The site's most distinctive residue is a glycine in a short loop between two helices: with no side chain of its own, it leaves its backbone open to a partner. It belongs to a helix-hairpin-helix domain-containing protein from Microbacteriaceae, the target here.

Target sequence: MLADDPPAPEPVADPIDVNTASRAQLRRLLRVDRKAADALLTERTRRGGFASLDDFARAAGLQPHELARLRREAVCSPRPRAPRRFGRRVDL

That glycine is Gly61. Beside it lie the nonpolar Ala59, Ala60 and Leu62, and close by are His65 and the acidic Glu66. Another helix offers Ala36, Ala39, Leu40 and Glu43, and Leu30, Arg31 and Val32 complete the surface. The binder is a nanobody, numbered sequentially along the chain shown.

Starting binder: DVQLVESGGGLVQPGGSLRLSCAASGRTFSTRAMGWFRQAPGKAREFVVAIRGIVPFSDAVSLEGRFTISRDNAKNTVYLQINSLRPEDTAVYYCASLKGVSFGSSVTEENVDYWGQGTLVTVSS

All structures and outcomes below were computed, not measured, so any effect on binding is a prediction. In the starting model, two binder loops met the target. In CDR2, Arg52 formed a salt bridge with target Glu66 and a hydrogen bond to the backbone of Gly61, while Ile54, Val55 and Pro56 lay against the alanine-rich helices. In CDR3, Phe103 rested on Leu30, Val32 and Leu62, and Gly104 made a backbone hydrogen bond with Arg31.

Step 1 combined two swaps in the binder, Arg52 to Lys in CDR2 and Ser102 to Asp in CDR3. Predicted affinity rose by a large margin, and this design became the parent. Lys52 kept the salt bridge with target Glu66 but lost the hydrogen bond to Gly61. Ser102 had made no steady contact; Asp102 hydrogen-bonded to His65 and touched Glu66 despite their like charges. Phe103 gained contact with Ala60 and a backbone hydrogen bond to Glu66. The CDR3 gains probably outweighed the lost bond, but the swaps were not separated.

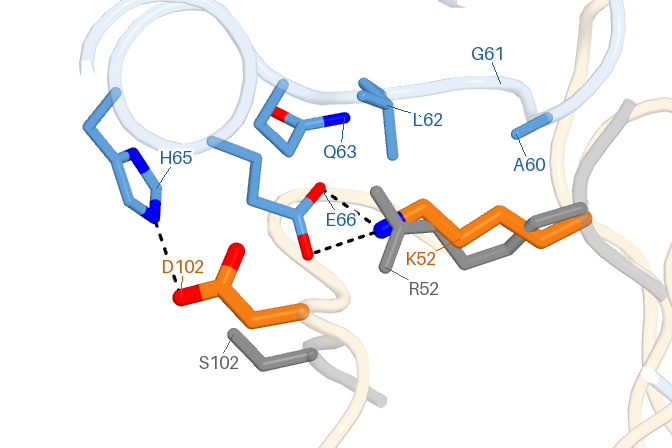
Binder swaps Arg52 to Lys and Ser102 to Asp near target Ala60, Gly61, Leu62, Gln63, His65 and Glu66, with old side chains in gray, new ones in orange and target residues in blue. The close-ups each come from a single predicted structure, whose polar contacts are dashed; some don't hold up in repeat predictions, and the text doesn't count them.

Step 2 paired Asp102 to Leu with Gly104 to Phe, both in CDR3. The modelled interaction got weaker, and the parent stayed. Leu102 still lay against target His65 and Glu66 but lost the hydrogen bond to His65, which a nonpolar side chain cannot make; that loss may have contributed. Phe104 covered more of Arg31 than glycine had, while the neighboring Phe103 lost its backbone hydrogen bond to Glu66. The two effects cannot be told apart.

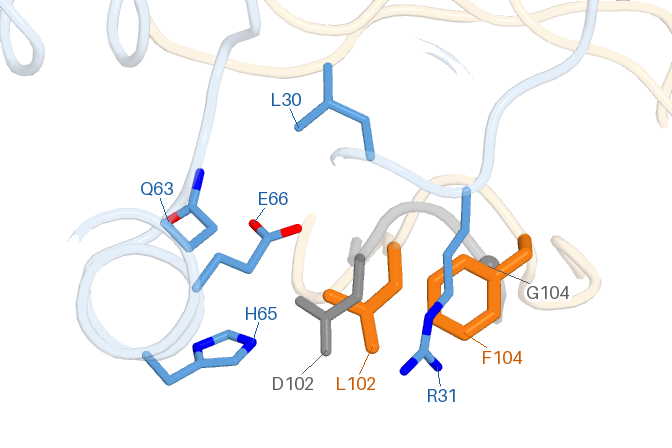
Binder swaps Asp102 to Leu and Gly104 to Phe near target Leu30, Arg31, Gln63, His65 and Glu66.

Step 3 paired Lys52 to Arg in CDR2 with Val101 to Ile in CDR3. The change was predicted to be strongly harmful, so the parent was kept. Arg52 retained the salt bridge with target Glu66, regained the hydrogen bond to the Gly61 backbone and added contact with Leu62. Ile101, like Val101, only grazed Gln63 and Glu66. These contacts do not explain the drop, and neither swap can be singled out.

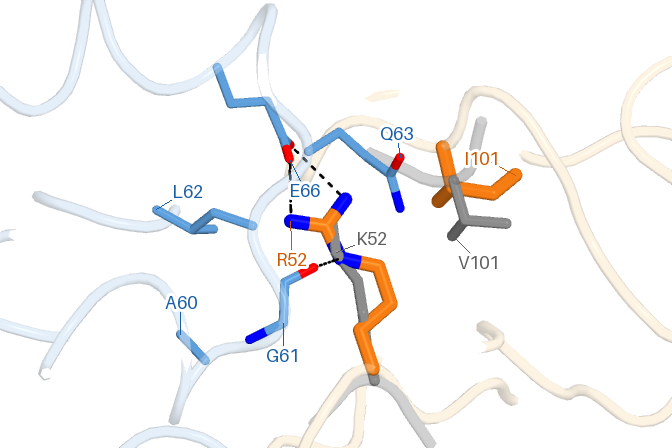
Binder swaps Lys52 to Arg and Val101 to Ile near target Ala60, Gly61, Leu62, Gln63 and Glu66.

Step 4 was a single CDR3 swap, Phe103 to Ile. It was expected to hurt binding badly, and the parent did not change. Phe103 had rested on target Val32, Ala60 and Leu62; Ile103 kept the first two and lost Leu62. The backbone hydrogen bond to Glu66 survived. Isoleucine is also nonpolar but lacks the broad aromatic ring, so lost coverage is the likely reason.

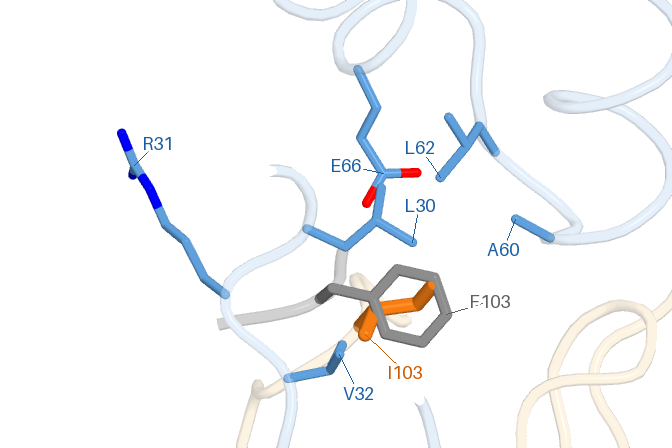
Binder swap Phe103 to Ile near target Leu30, Arg31, Val32, Ala60, Leu62 and Glu66.

Step 5 changed Pro56 to Asp in CDR2. Predicted affinity fell sharply, and the parent was retained. Pro56 had made only light contact with target Ala36 and Ala39, yet the Asp56 variant could not be placed reliably on the target. A charged side chain facing nonpolar alanines is a plausible cause.

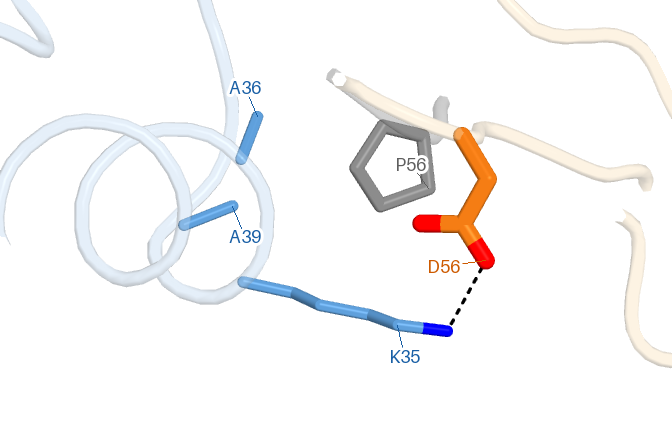
Binder swap Pro56 to Asp near target Lys35, Ala36 and Ala39.

Step 6 changed Asp102 to Ser in CDR3. The swap was predicted to be harmful, though not drastically, and the parent stayed in place. Ser102 kept a hydrogen bond to target His65 but no longer lay against His65 or Glu66. Nearby, Phe103 lost its contact with Ala60 and its backbone hydrogen bond to Glu66. The weaker result may reflect these losses around Phe103 as much as serine's smaller size.

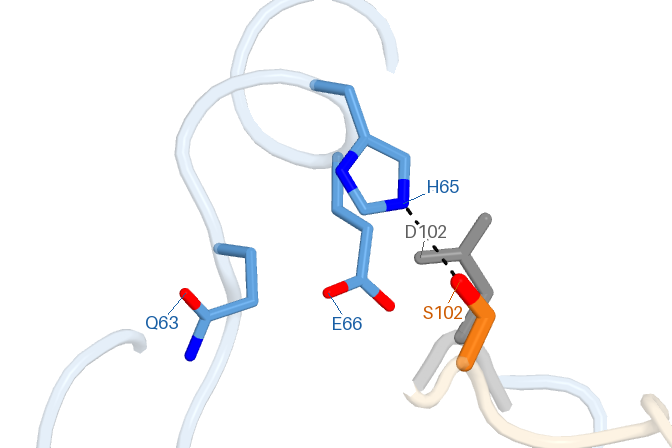
Binder swap Asp102 to Ser near target Gln63, His65 and Glu66.

Step 7 joined Gly53 to Asp in CDR2 with Gly104 to Pro in CDR3. Together they were predicted to be severely damaging, and the parent was unchanged. Gly53 had sat lightly against target Arg58, Ala59, Ala60 and Gly61, and Gly104 had brushed Arg31. With both replaced, no dependable placement remained. Either new side chain may have been too bulky for its spot, but the pair leaves the cause open.

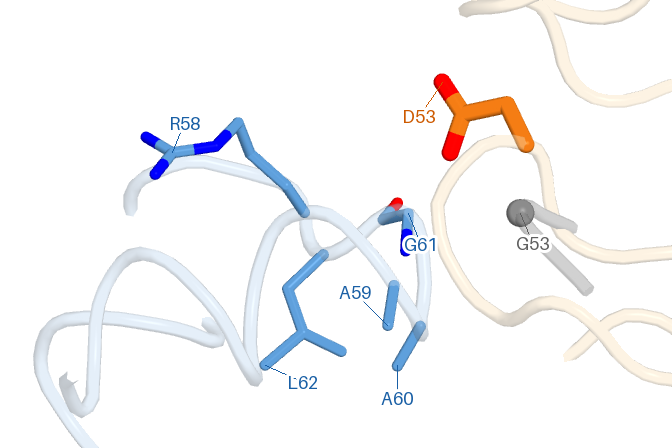
Binder swap Gly53 to Asp, laid onto the earlier design's pose, near target Arg58, Ala59, Ala60, Gly61 and Leu62.

Step 8 changed Val101 to Thr in CDR3. The modelled interaction became weaker, and the parent held. Val101 had only skimmed target Gln63 and Glu66, and Thr101 made no steady contact. Elsewhere, Lys52 gained contact with Leu62, but Phe103 lost its backbone hydrogen bond to Glu66. That lost bond is a possible reason, an indirect effect of a more polar side chain at 101.

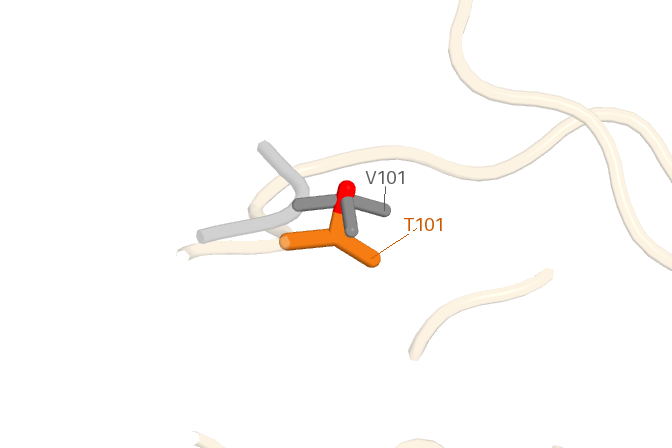
Binder swap Val101 to Thr, with no target residue close enough to be drawn.

Step 9 changed Phe103 to Arg in CDR3. It was expected to hurt binding greatly, leaving the parent as before. Phe103 had covered target Val32, Ala60 and Leu62 and bonded through its backbone to Glu66; the Arg103 variant had no trustworthy placement. A positive charge is probably a poor substitute for an aromatic ring on this nonpolar patch.

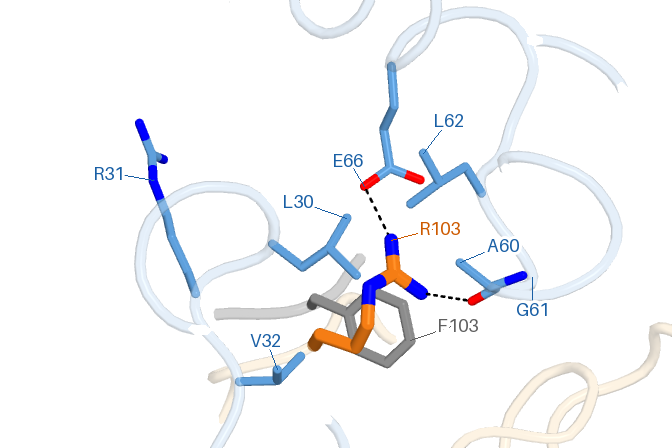
Binder swap Phe103 to Arg near target Leu30, Arg31, Val32, Ala60, Gly61, Leu62 and Glu66.

Step 10 changed Ile54 to Gly in CDR2. Predicted affinity dropped steeply, and the parent remained. Ile54 had lain against target Ala39, Leu40, Glu43 and Ala59 and shared a backbone hydrogen bond with Ala59. With Gly54, the model no longer settled on a dependable arrangement. Removing the whole nonpolar side chain probably emptied the center of this contact.

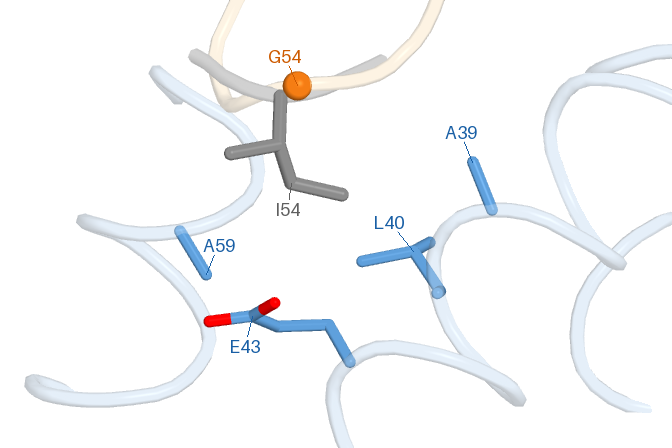
Binder swap Ile54 to Gly, laid onto the earlier design's pose, near target Ala39, Leu40, Glu43 and Ala59.

Step 11 changed Phe57 to Ile in CDR2. The swap was predicted to be advantageous by a clear margin, and the design carrying it became the new parent. Neither Phe57 nor Ile57 made a steady contact with the target, so the contacts do not explain the gain.

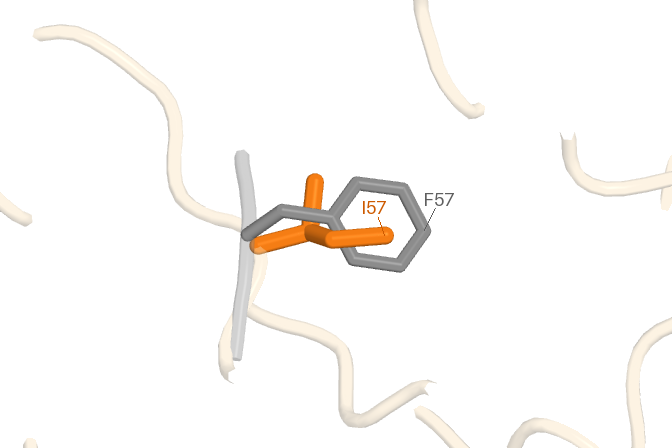
Binder swap Phe57 to Ile, with no target residue close enough to be drawn.

Step 12 joined Gly53 to Ala with Ile54 to Leu, both in CDR2. The modelled interaction became much weaker, and the parent from step 11 stood. Ala53 made the same light contacts as Gly53 with target Arg58, Ala59, Ala60 and Gly61. Leu54 kept Glu43, Ala59 and the backbone hydrogen bond, but lost Ala39 and Leu40. Leucine's different branching may fit less well there, although this pair alone cannot assign the loss.

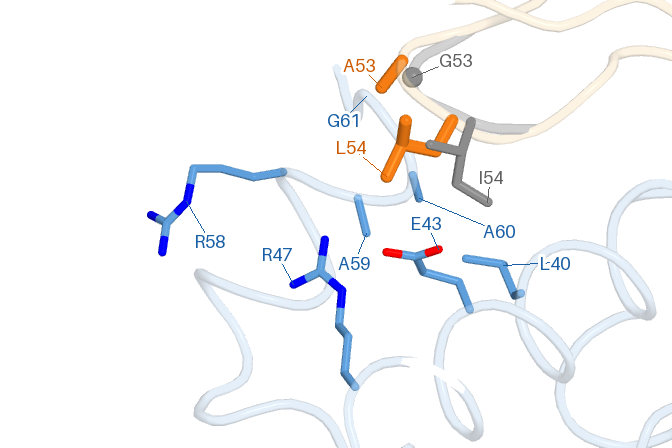
Binder swaps Ile54 to Leu and Gly53 to Ala near target Leu40, Glu43, Arg47, Arg58, Ala59, Ala60 and Gly61.

Step 13 changed Lys52 to Gln in CDR2. It was predicted to be highly damaging, and the parent was kept. Gln52 gained a hydrogen bond to the backbone of target Gly61, but lost contact with Leu62 and the salt bridge with Glu66. Pro56 also moved from Ala39 toward Lys35. Neutral glutamine cannot pair with Glu66's negative charge, the likeliest reason for the fall.

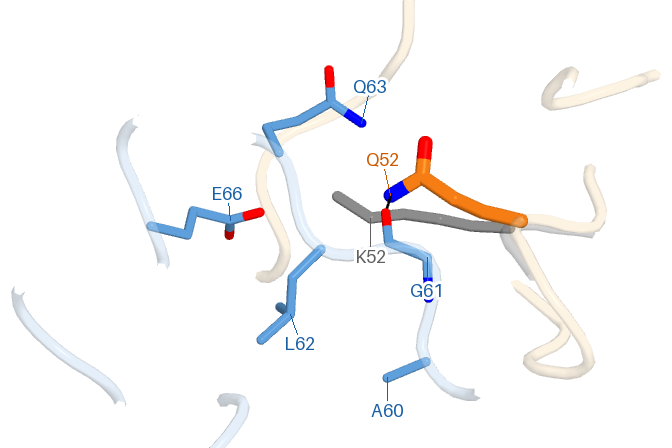
Binder swap Lys52 to Gln near target Ala60, Gly61, Leu62, Gln63 and Glu66.

Step 14 repeated the Asp102 to Ser swap in CDR3, now on the parent with Ile57. This time it was predicted to be tolerated, with affinity about level, and the parent was not replaced. Ser102 again kept the hydrogen bond to target His65 and gave up the packing on His65 and Glu66. Unlike in step 6, Phe103's contacts held, which may be why the cost disappeared.

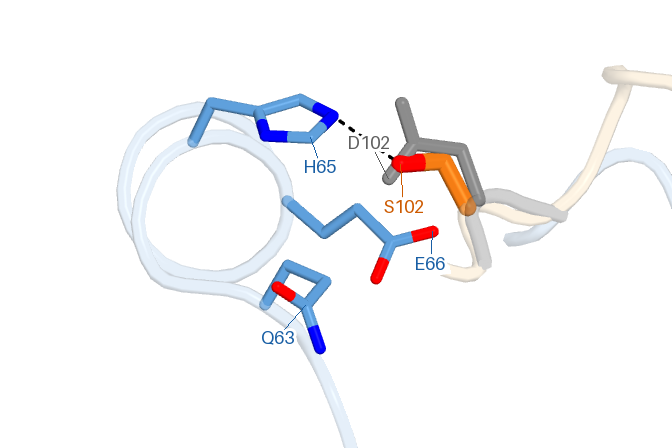
Binder swap Asp102 to Ser near target Gln63, His65 and Glu66.

Step 15 changed Phe103 to Val in CDR3. Binding was expected to suffer heavily, and the parent carried on. Val103 still touched target Leu30 and Leu62 and kept the backbone hydrogen bond to Glu66, but lost Val32 and Ala60. Pro56 gained contact with Lys35. As with isoleucine, the smaller side chain probably covered too little of the patch.

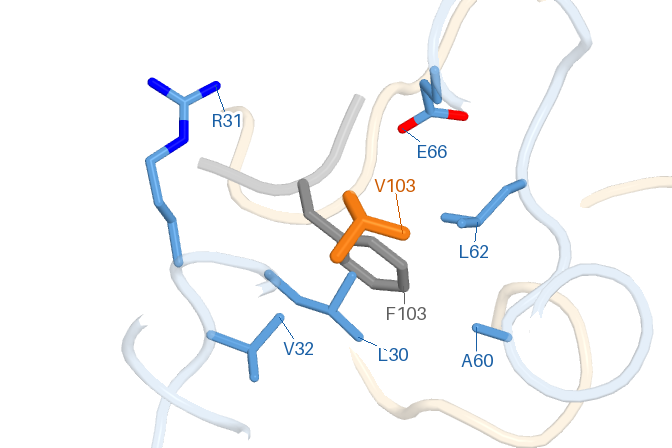
Binder swap Phe103 to Val near target Leu30, Arg31, Val32, Ala60, Leu62 and Glu66.

Step 16 tested Ile54 to Leu in CDR2 by itself. Predicted affinity again fell far, and the parent was not displaced. Leu54 kept target Glu43 and the backbone hydrogen bond with Ala59, but lost its packing on Ala39, Leu40 and Ala59. Asp102 lost contact with Glu66, and Phe103 lost its backbone bond there. Leucine is as nonpolar as isoleucine, so shape is the likelier problem, and this swap alone was enough for a large loss.

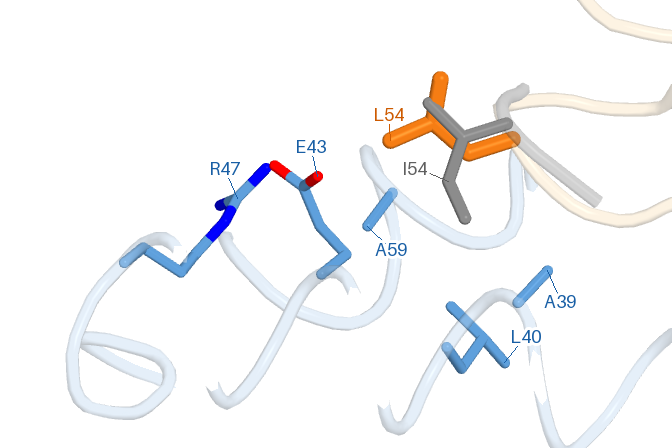
Binder swap Ile54 to Leu near target Ala39, Leu40, Glu43, Arg47 and Ala59.

The best design overall was the parent from step 11, which differed from the start by Arg52 to Lys, Phe57 to Ile and Ser102 to Asp. It was predicted to bind far better than the starting design.

Final binder: DVQLVESGGGLVQPGGSLRLSCAASGRTFSTRAMGWFRQAPGKAREFVVAIKGIVPISDAVSLEGRFTISRDNAKNTVYLQINSLRPEDTAVYYCASLKGVDFGSSVTEENVDYWGQGTLVTVSS

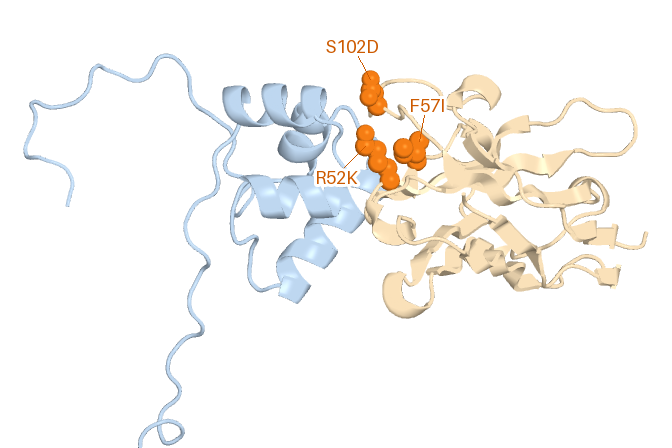
The whole final complex, with the target in pale blue, the binder in pale orange and the side chains that differ from the start as orange spheres.

For this target, the predictions favor a nonpolar CDR2 and an aromatic CDR3 contact, joined by one well-placed positive charge. Position 54 wants isoleucine against Ala39, Leu40, Glu43 and Ala59; glycine and even leucine were predicted to cost a great deal. Position 103 wants phenylalanine over Leu30, Val32, Ala60 and Leu62, since isoleucine, valine and arginine all fell far short. Position 52 wants a positive charge facing Glu66. Lysine served well, neutral glutamine did not, and arginine's standing is unsettled because it was exchanged only alongside other swaps.

Position 56 favors proline over a charged aspartate beside the alanines. Position 102 wants a small polar side chain that can bond to His65: aspartate was the safer choice, with serine its equal only once Ile57 was present. Valine at 101 was preferred to threonine, and isoleucine at 57 to phenylalanine, though direct contacts account for neither preference well. Glycines 53 and 104 were replaced only in pairs, so keeping them is a cautious choice rather than a proven need. Above all, the predictions advise against shrinking or charging the nonpolar contacts at 54 and 103, and against giving up the charge that meets Glu66.